Student: The target is a monooxygenase from Pseudomonadota. Its site is mostly helical, with some strand and loop residues.

Target sequence: MITVIVKYQTQKKFTQDEINAILLHGAKNIFLGLPHLYSKQFCFDTETSQGLSVYLWESREHADAFFTPQFLESFQQNMGVIPTIEYHPTVVTVDNRQGDILTN

Starting minibinder: SELKELALELLDDLRATEDEEDANNSLFFEFLIVYVRLARRIEEKEAEEDEDDEEEDDEDLEEDKRIYRMMADYIDKHEARYNLFI

Co-folded model of the target and the binder:
């Protein structure tokens, strides 16, 4: 398992309703049911225009296959900025909704 | 109003590109923003009805709602075409 953190700051300001609609569309149409992605959390602070997404991927190889130059280009077209991407080896995951402890 | 005109223009533009292989994700992004703004305007006008009972305002509100429903129908039918990677 690998944890990926994507950070960005938009130049445009969004209201809460606006960013909710945009992120929910992506959640529904791209990420829900996406193979090898265990979870994703979309975060956005409308006061600072700072975005943060936390992914939990099955493996580094699956994450690398998703975070391509094409991903960065599309992200820039949508949000007007290039995000930073950080990779962190996941040692242990606790999921209380499933009642599970996940390890590599 | 300018918001209704923009909403209708975006709808027309999205439909005009339906035959293209590549979805216009930037245009759909703007469409969703205008959709949310129109929802907020409807909410504001509904709150004002208790304080200002003008018949012209009622007709304008109903037109806003009609356009909003057209946008919602487009989303329901076509949203999966678009990929807003964020």
């Amino acid at each position: 398992m690998i944890t990926v953190i994507v950070k960005y700051q938009t130049q445009k300001k969004f209201t809460q309703d606006e960013i909710n609609a945009i992120l929910l569309h992506g959640a529904k149409n791209i990420f829900l049911g996406l193979p090898h992605l265990y979870s994703k959390q979309f975060c956005f602070d409308t006061e600072t225009s700072q975005g943060l997404s936390v992914y939990l991927w099955e493996s580094r190889e699956h994450a690398d296959a998703f975070f391509t130059p094409q991903f960065l280009e599309s992200f820039q077209q949508n949000m007007g900025v290039i995000p930073t991407i950080e990779y962190h080896p996941t040692v242990v995951t606790v999921d209380n909704r499933q009642g599970d402890i996940l390890t590599n | 109003s300018e918001l209704k005109e923009l909403a209708l223009e975006l709808l027309d533009d999205l439909r005009a590109t339906e035959d293209e292989e590549d979805a216009n994700n930037s245009l759909f992004f703007e469409f969703l923003i205008v959709y949310v703004r129109l929802a907020r305007r409807i909410e504001e006008k509904e709150a004002e009805e208790d304080e200002d009972d003008e018949e012209e305002d009622d007709e304008d509100l109903e037109e806003d709602k009609r356009i909003y429903r057209m946008m919602a129908d487009y989303i329901d039918k076509h949203e999966a075409r678009y990929n807003l990677f964020i």

Tutor: Every structure and binding effect here is computed, not measured. The binder's second helix lies against target Glu18, Ile22 and His25, while its tail reaches a largely hydrophobic patch including target Leu23, Phe75 and Met79. Each round makes substitutions in the working design, the best binder so far.

Student: What happens with methionine in place of Ile33, glutamate in place of Asp60 and phenylalanine in place of Ile86?

Tutor: Predicted affinity falls sharply, and no reliable pose emerges. Binder Ile33 originally touches target Phe14, Glu18 and Ile22, and Ile86 sits in the hydrophobic patch. Their replacements may fit poorly.

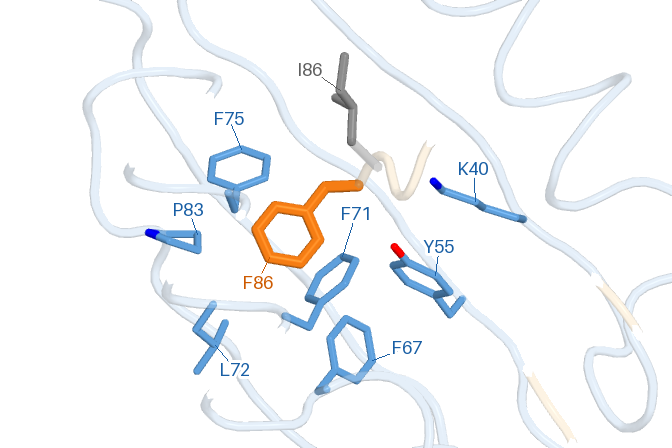
Phenylalanine in place of Ile86 near target Lys40 and Phe75, with the old side chain gray, the new orange and target residues blue. Only one of the repeated predictions is pictured each time, with dashes for its possible hydrogen bonds; the text follows the consensus of the predictions, so the two can differ.

Student: And tyrosine in place of Phe29, phenylalanine in place of Leu32 and tryptophan in place of Tyr82?

Tutor: They are predicted to destabilize the complex greatly, leaving its arrangement uncertain. Binder Phe29 and Leu32 both meet target Ile22, where extra bulk may crowd.

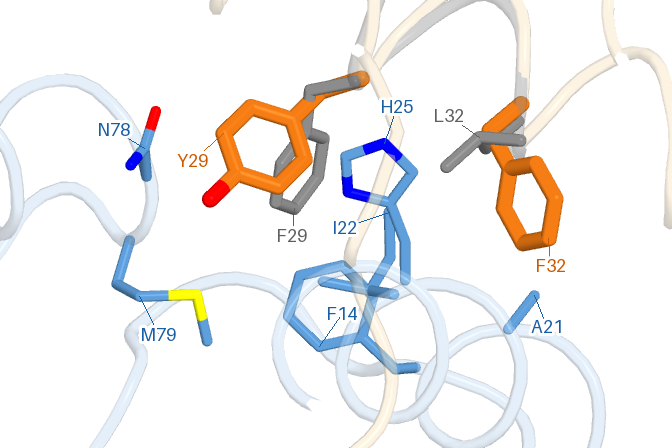
Tyrosine and phenylalanine in place of Phe29 and Leu32, overlaid on the earlier pose near target Ile22.

Student: Glutamate in place of Ala80, with phenylalanine in place of both Tyr82 and Leu84?

Tutor: The modelled interface deteriorates badly. Both new rings reach target His25, but binder Phe28 and Glu79 lose their contacts with it, suggesting competition for space.

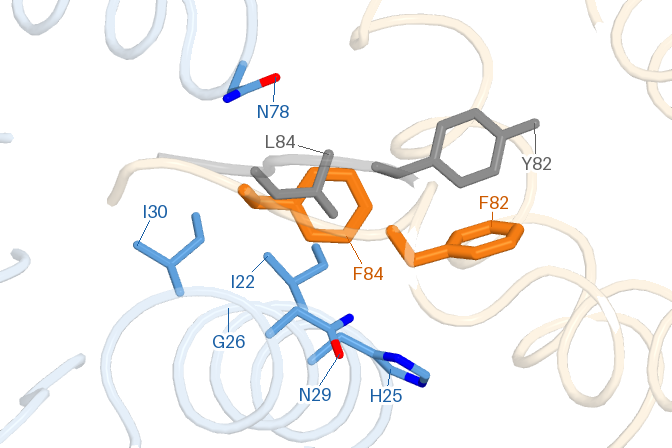
Phenylalanine in place of Tyr82 and Leu84, near target His25.

Student: Tryptophan in place of Ser26, with leucine in place of Ala80 and Phe85?

Tutor: The modelled interaction gets much weaker. The binder shifts, and its position 85 leaves target Phe66 and Phe71 for the patch around target Leu23.

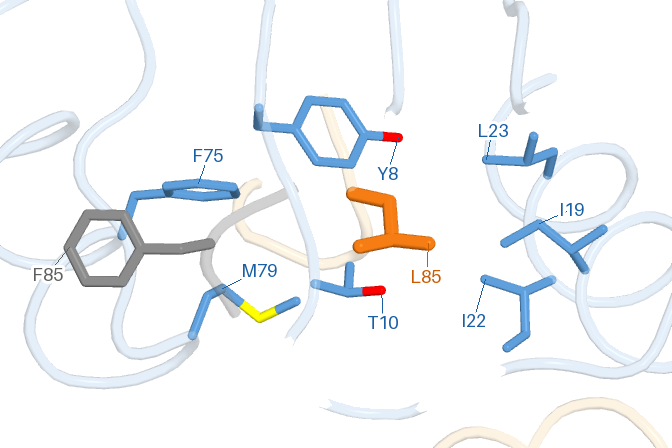
Leucine in place of Phe85 near target Leu23, with the old binder overlaid on the new pose.

Student: What about alanine in place of Ser26, serine in place of Ile33 and arginine in place of Glu79?

Tutor: Predicted affinity drops steeply, with no dependable placement. Serine offers little hydrophobic surface, and arginine may repel target Lys28, the glutamate's salt-bridge partner.

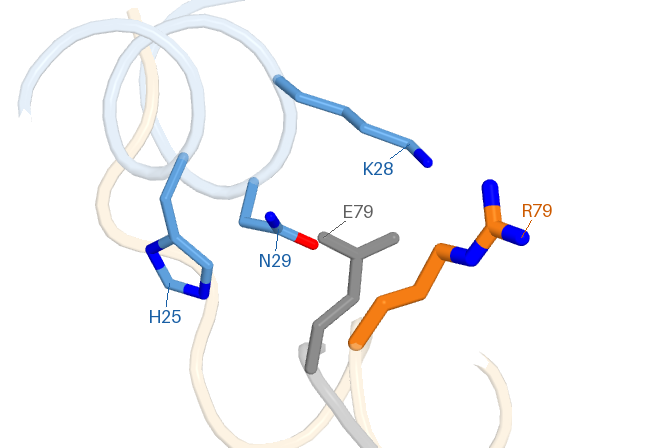
Arginine in place of Glu79, overlaid on the earlier pose near target Lys28.

Student: Tyrosine in place of Val36 and Glu79, plus serine in place of Phe85?

Tutor: This is expected to reduce affinity greatly, and the pose is unresolved. Tyrosine may crowd target Asp17 and Glu18, which the valine touches, while serine cannot reproduce aromatic packing.

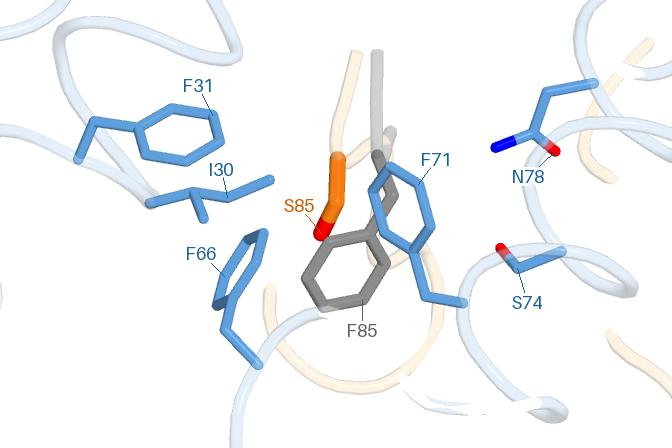
Serine in place of Phe85, near target Phe66 and Phe71.

Student: Histidine in place of Ile33, tyrosine in place of Asn83 and threonine in place of Ile86?

Tutor: The modelled interaction weakens severely, with no trustworthy pose. Both isoleucines cover hydrophobic target surface, which probably disfavors polar replacements.

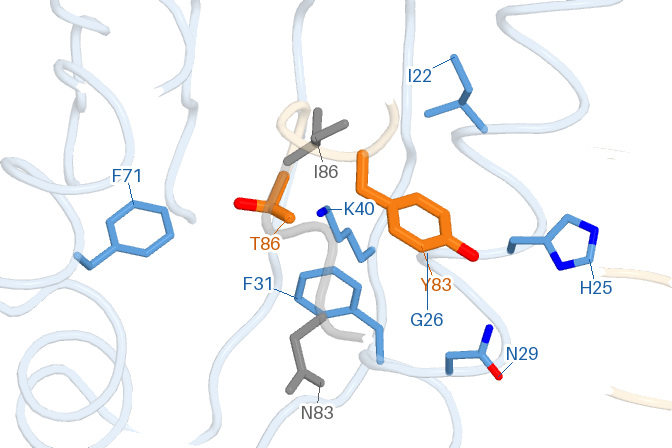
Tyrosine and threonine in place of Asn83 and Ile86, near target Asn29 and Lys40.

Student: Glycine in place of Glu79, glutamine in place of Asn83 and lysine in place of Phe85?

Tutor: Predicted affinity rises, and this becomes the working design. Binder Gln83 hydrogen-bonds to the backbone of target Asn29, and binder Tyr82 gains a backbone hydrogen bond to target His25. Lysine still touches target Ile30 and Phe71, presumably through its hydrocarbon stem. The gains may offset the lost salt bridge to target Lys28, but no substitution earns separate credit.

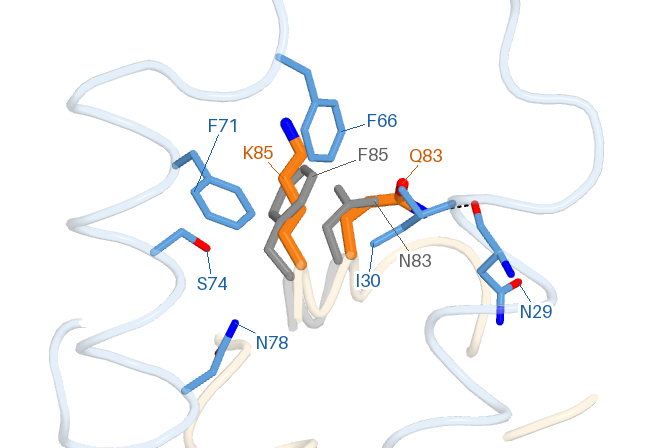
Glutamine and lysine in place of Asn83 and Phe85, near target Asn29, Ile30 and Phe71.

Student: How about leucine in place of Phe29, asparagine in place of Gln83 and phenylalanine in place of Leu84?

Tutor: The modelled interface deteriorates. The shorter asparagine loses the hydrogen bond to target Asn29, and leucine misses target Phe14 and Met79.

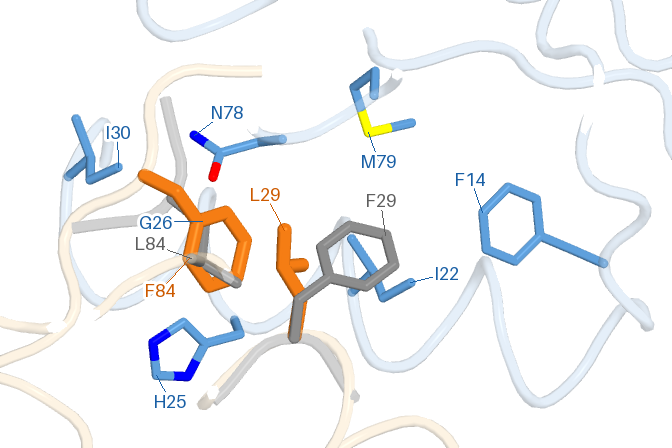
Leucine and phenylalanine in place of Phe29 and Leu84, near target Ile22.

Student: Lysine in place of Glu9, glutamate in place of Arg37 and asparagine in place of Asp76?

Tutor: They are predicted to destabilize the complex strongly. A salt bridge with target Glu18 becomes a meeting of like charges, the likely cause, since the other positions lack steady target contacts.

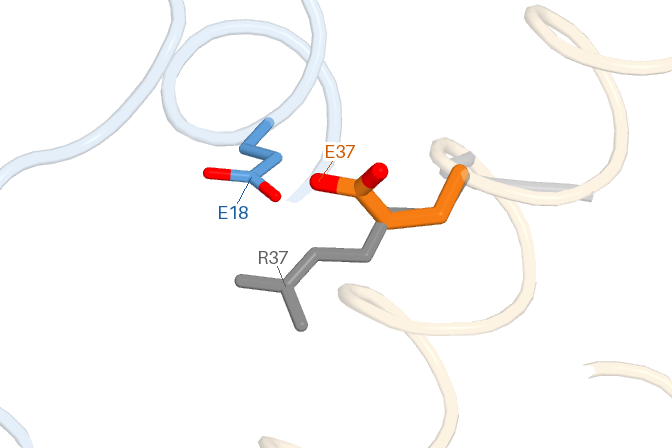
Glutamate in place of Arg37, near target Glu18.

Student: Leucine in place of Phe28, tyrosine in place of Leu32 and valine in place of Gln83?

Tutor: Predicted affinity falls a long way. Tyrosine hydrogen-bonds to target His25, but the bond to target Asn29 disappears and binder Ile33 leaves target Ile22.

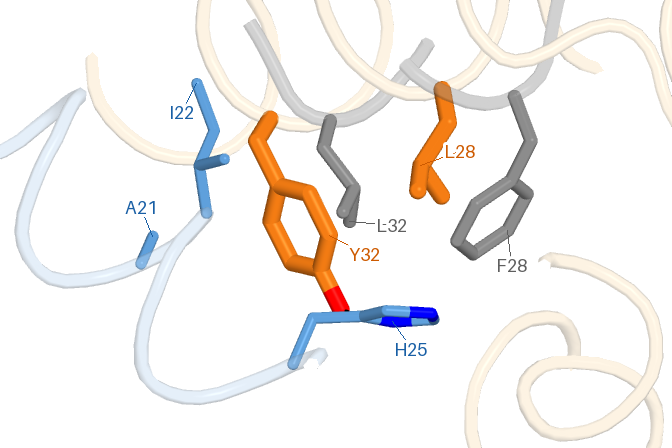
Leucine and tyrosine in place of Phe28 and Leu32, near target His25.

Student: Isoleucine in place of Leu32, leucine in place of Ile33 and tyrosine in place of Arg37?

Tutor: The modelled interaction gets far weaker. The swapped aliphatic residues keep their partners, so suspicion falls on the missing salt bridge to target Glu18.

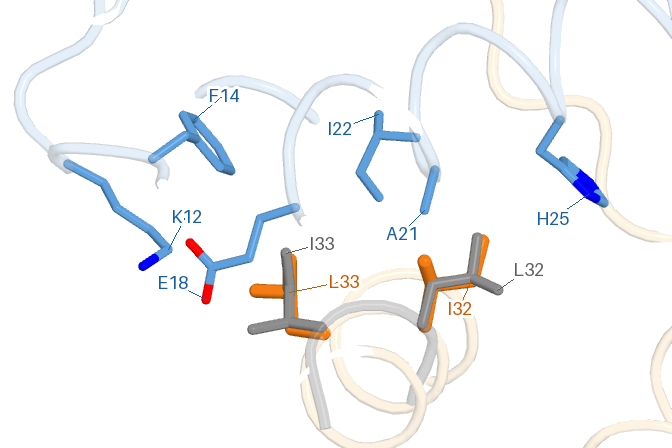
Isoleucine and leucine in place of Leu32 and Ile33, near target Glu18 and Ile22.

Student: Glutamine in place of Phe28, with valine in place of Leu32 and Tyr82?

Tutor: Expected affinity is greatly reduced, and the binder cannot be placed reliably. The original residues all contact target His25, which the smaller replacements may leave uncovered.

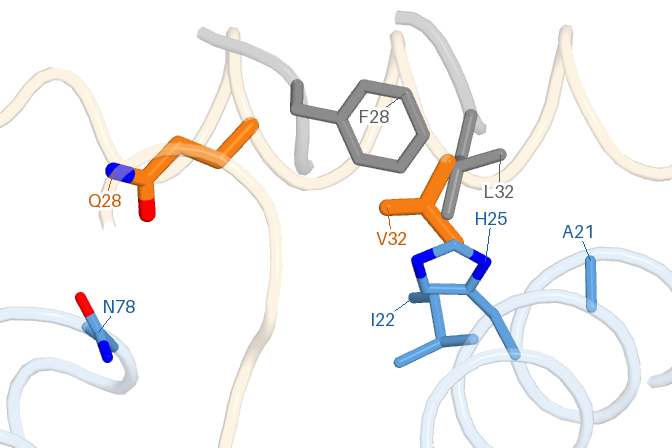
Glutamine and valine in place of Phe28 and Leu32, near target His25.

Student: Isoleucine in place of Phe29, alanine in place of Val36 and lysine in place of Ala80?

Tutor: These are predicted to stabilize the complex, and all enter the working design. Lysine rests against target Asn29, which the old alanine only grazes, and binder Asn25 gains a hydrogen bond to target Asn78. Isoleucine keeps target Ile22 and Asn78, and the new alanine keeps valine's partners. Binder Gln83 loses its hydrogen bond, which therefore seems dispensable.

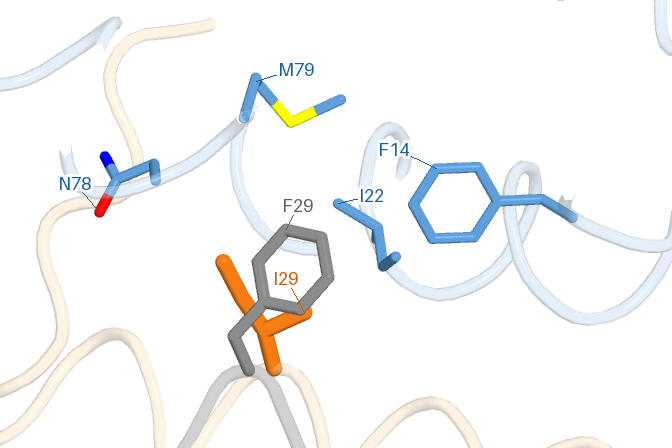
Isoleucine in place of Phe29, near target Ile22 and Asn78.

Student: What of alanine in place of Ser26, glutamate in place of Arg40 and phenylalanine in place of Leu84?

Tutor: The modelled interface deteriorates sharply. Binder Arg40 pairs with target Asp17 in the working design, so glutamate probably turns attraction into repulsion.

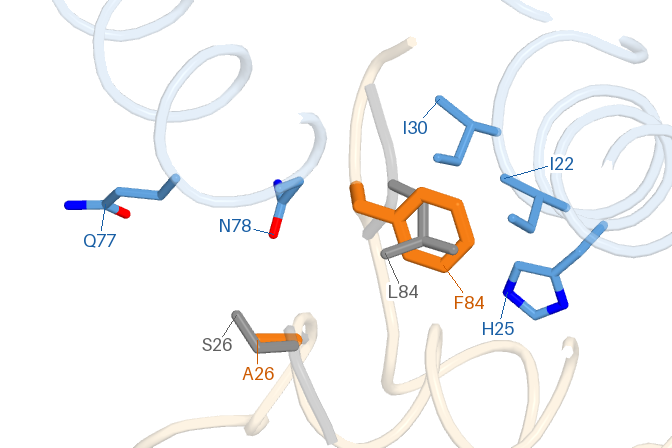
Alanine and phenylalanine in place of Ser26 and Leu84, near target His25 and Asn78.

Student: Valine in place of Phe28, serine in place of Arg40 and isoleucine in place of Leu84?

Tutor: Predicted affinity falls. Valine scarcely reaches target His25, and serine trades the salt bridge with target Asp17 for a hydrogen bond.

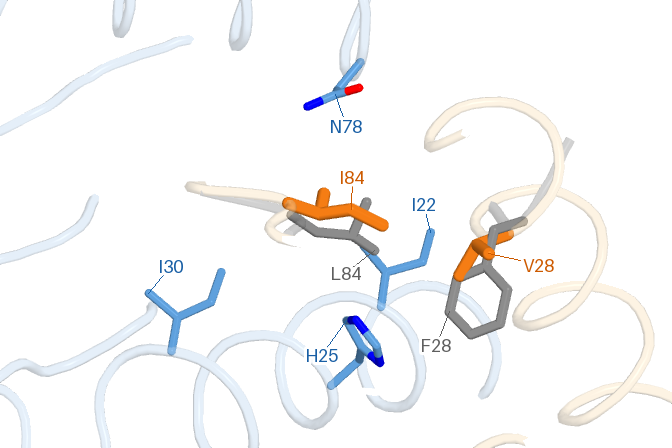
Valine and isoleucine in place of Phe28 and Leu84, near target His25.

Student: Phenylalanine in place of Leu32, with valine in place of Ile33 and Ile86?

Tutor: That is expected to reduce affinity markedly. The terminal valine stays in the hydrophobic patch, but binder positions 29, 32 and 33 all lose target Ile22, a plausible explanation.

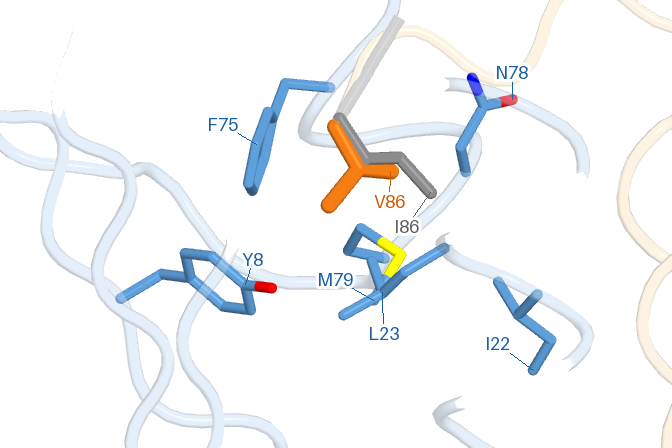
Valine in place of Ile86, near target Leu23 and Phe75.

Student: Valine in place of Ile33, with phenylalanine in place of Ile75 and Leu84?

Tutor: The modelled interaction gets weaker. Although binder Phe84 reaches target Ile22, valine again falls short of it, and binder Ile86 loses target Leu23 and Asn78.

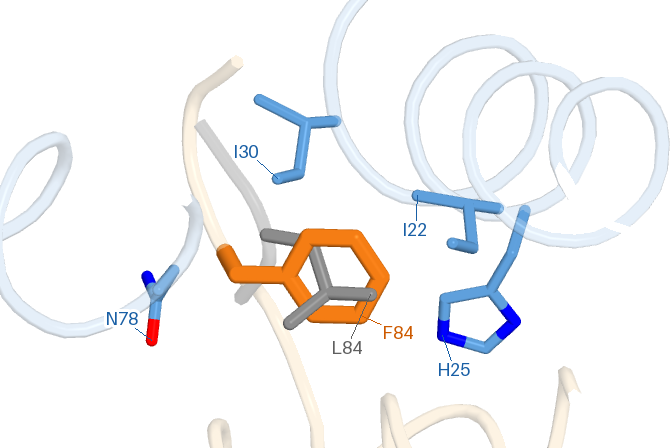
Phenylalanine in place of Leu84, near target Ile22 and His25.

Student: Glutamine in place of Phe28, threonine in place of Gln83 and tyrosine in place of Ile86?

Tutor: Predicted affinity plunges. Glutamine hydrogen-bonds to target His25 and tyrosine occupies the patch, yet binder Ile29 loses target Ile22 and Asn78. Perhaps the larger ring displaces it.

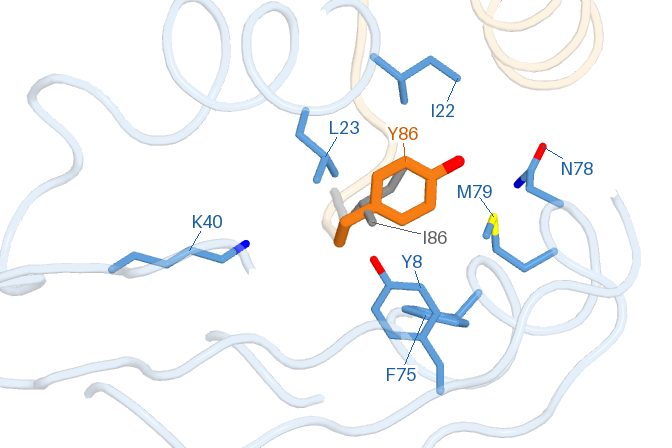
Tyrosine in place of Ile86, near target Ile22, Leu23 and Phe75.

Student: Which design comes out best?

Tutor: The predictions favor the one carrying Ile29, Ala36, Gly79, Lys80, Gln83 and Lys85, whose interface is modelled with confidence.

Its sequence: SELKELALELLDDLRATEDEEDANNSLFIEFLIVYARLARRIEEKEAEEDEDDEEEDDEDLEEDKRIYRMMADYIDKHGKRYQLKI

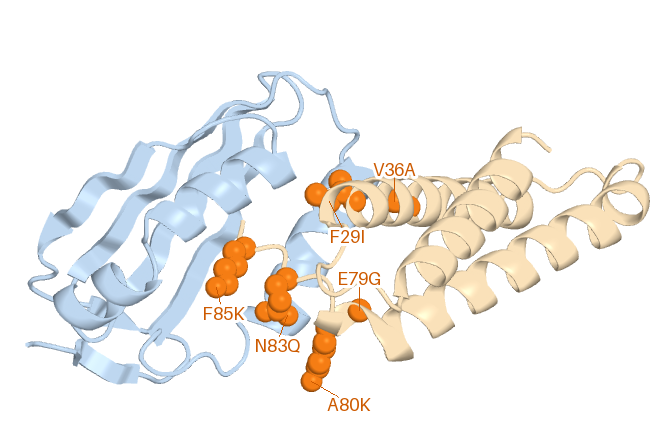
The final complex, with the target pale blue, the binder pale orange and side chains that differ from the start as orange spheres.

Student: So what does this target want?

Tutor: The substitutions come in groups, so individual preferences are inferences. On the binder's second helix, the predictions favor Phe28 against target His25, aliphatic Ile29, Leu32 and Ile33 around target Ile22, and positive Arg37 and Arg40 opposite target Glu18 and Asp17.

In the tail, they favor Leu84 beside target His25 and Ile86 in the hydrophobic patch, with a backbone hydrogen bond to target Lys40. Long polar side chains suit binder positions 80, 83 and 85, around target Asn29 and Ile30.

They disfavor binders with acids at 37 or 40, aromatic rings at 32, 84 or 86, and smaller or polar residues at 28, 33 or 86.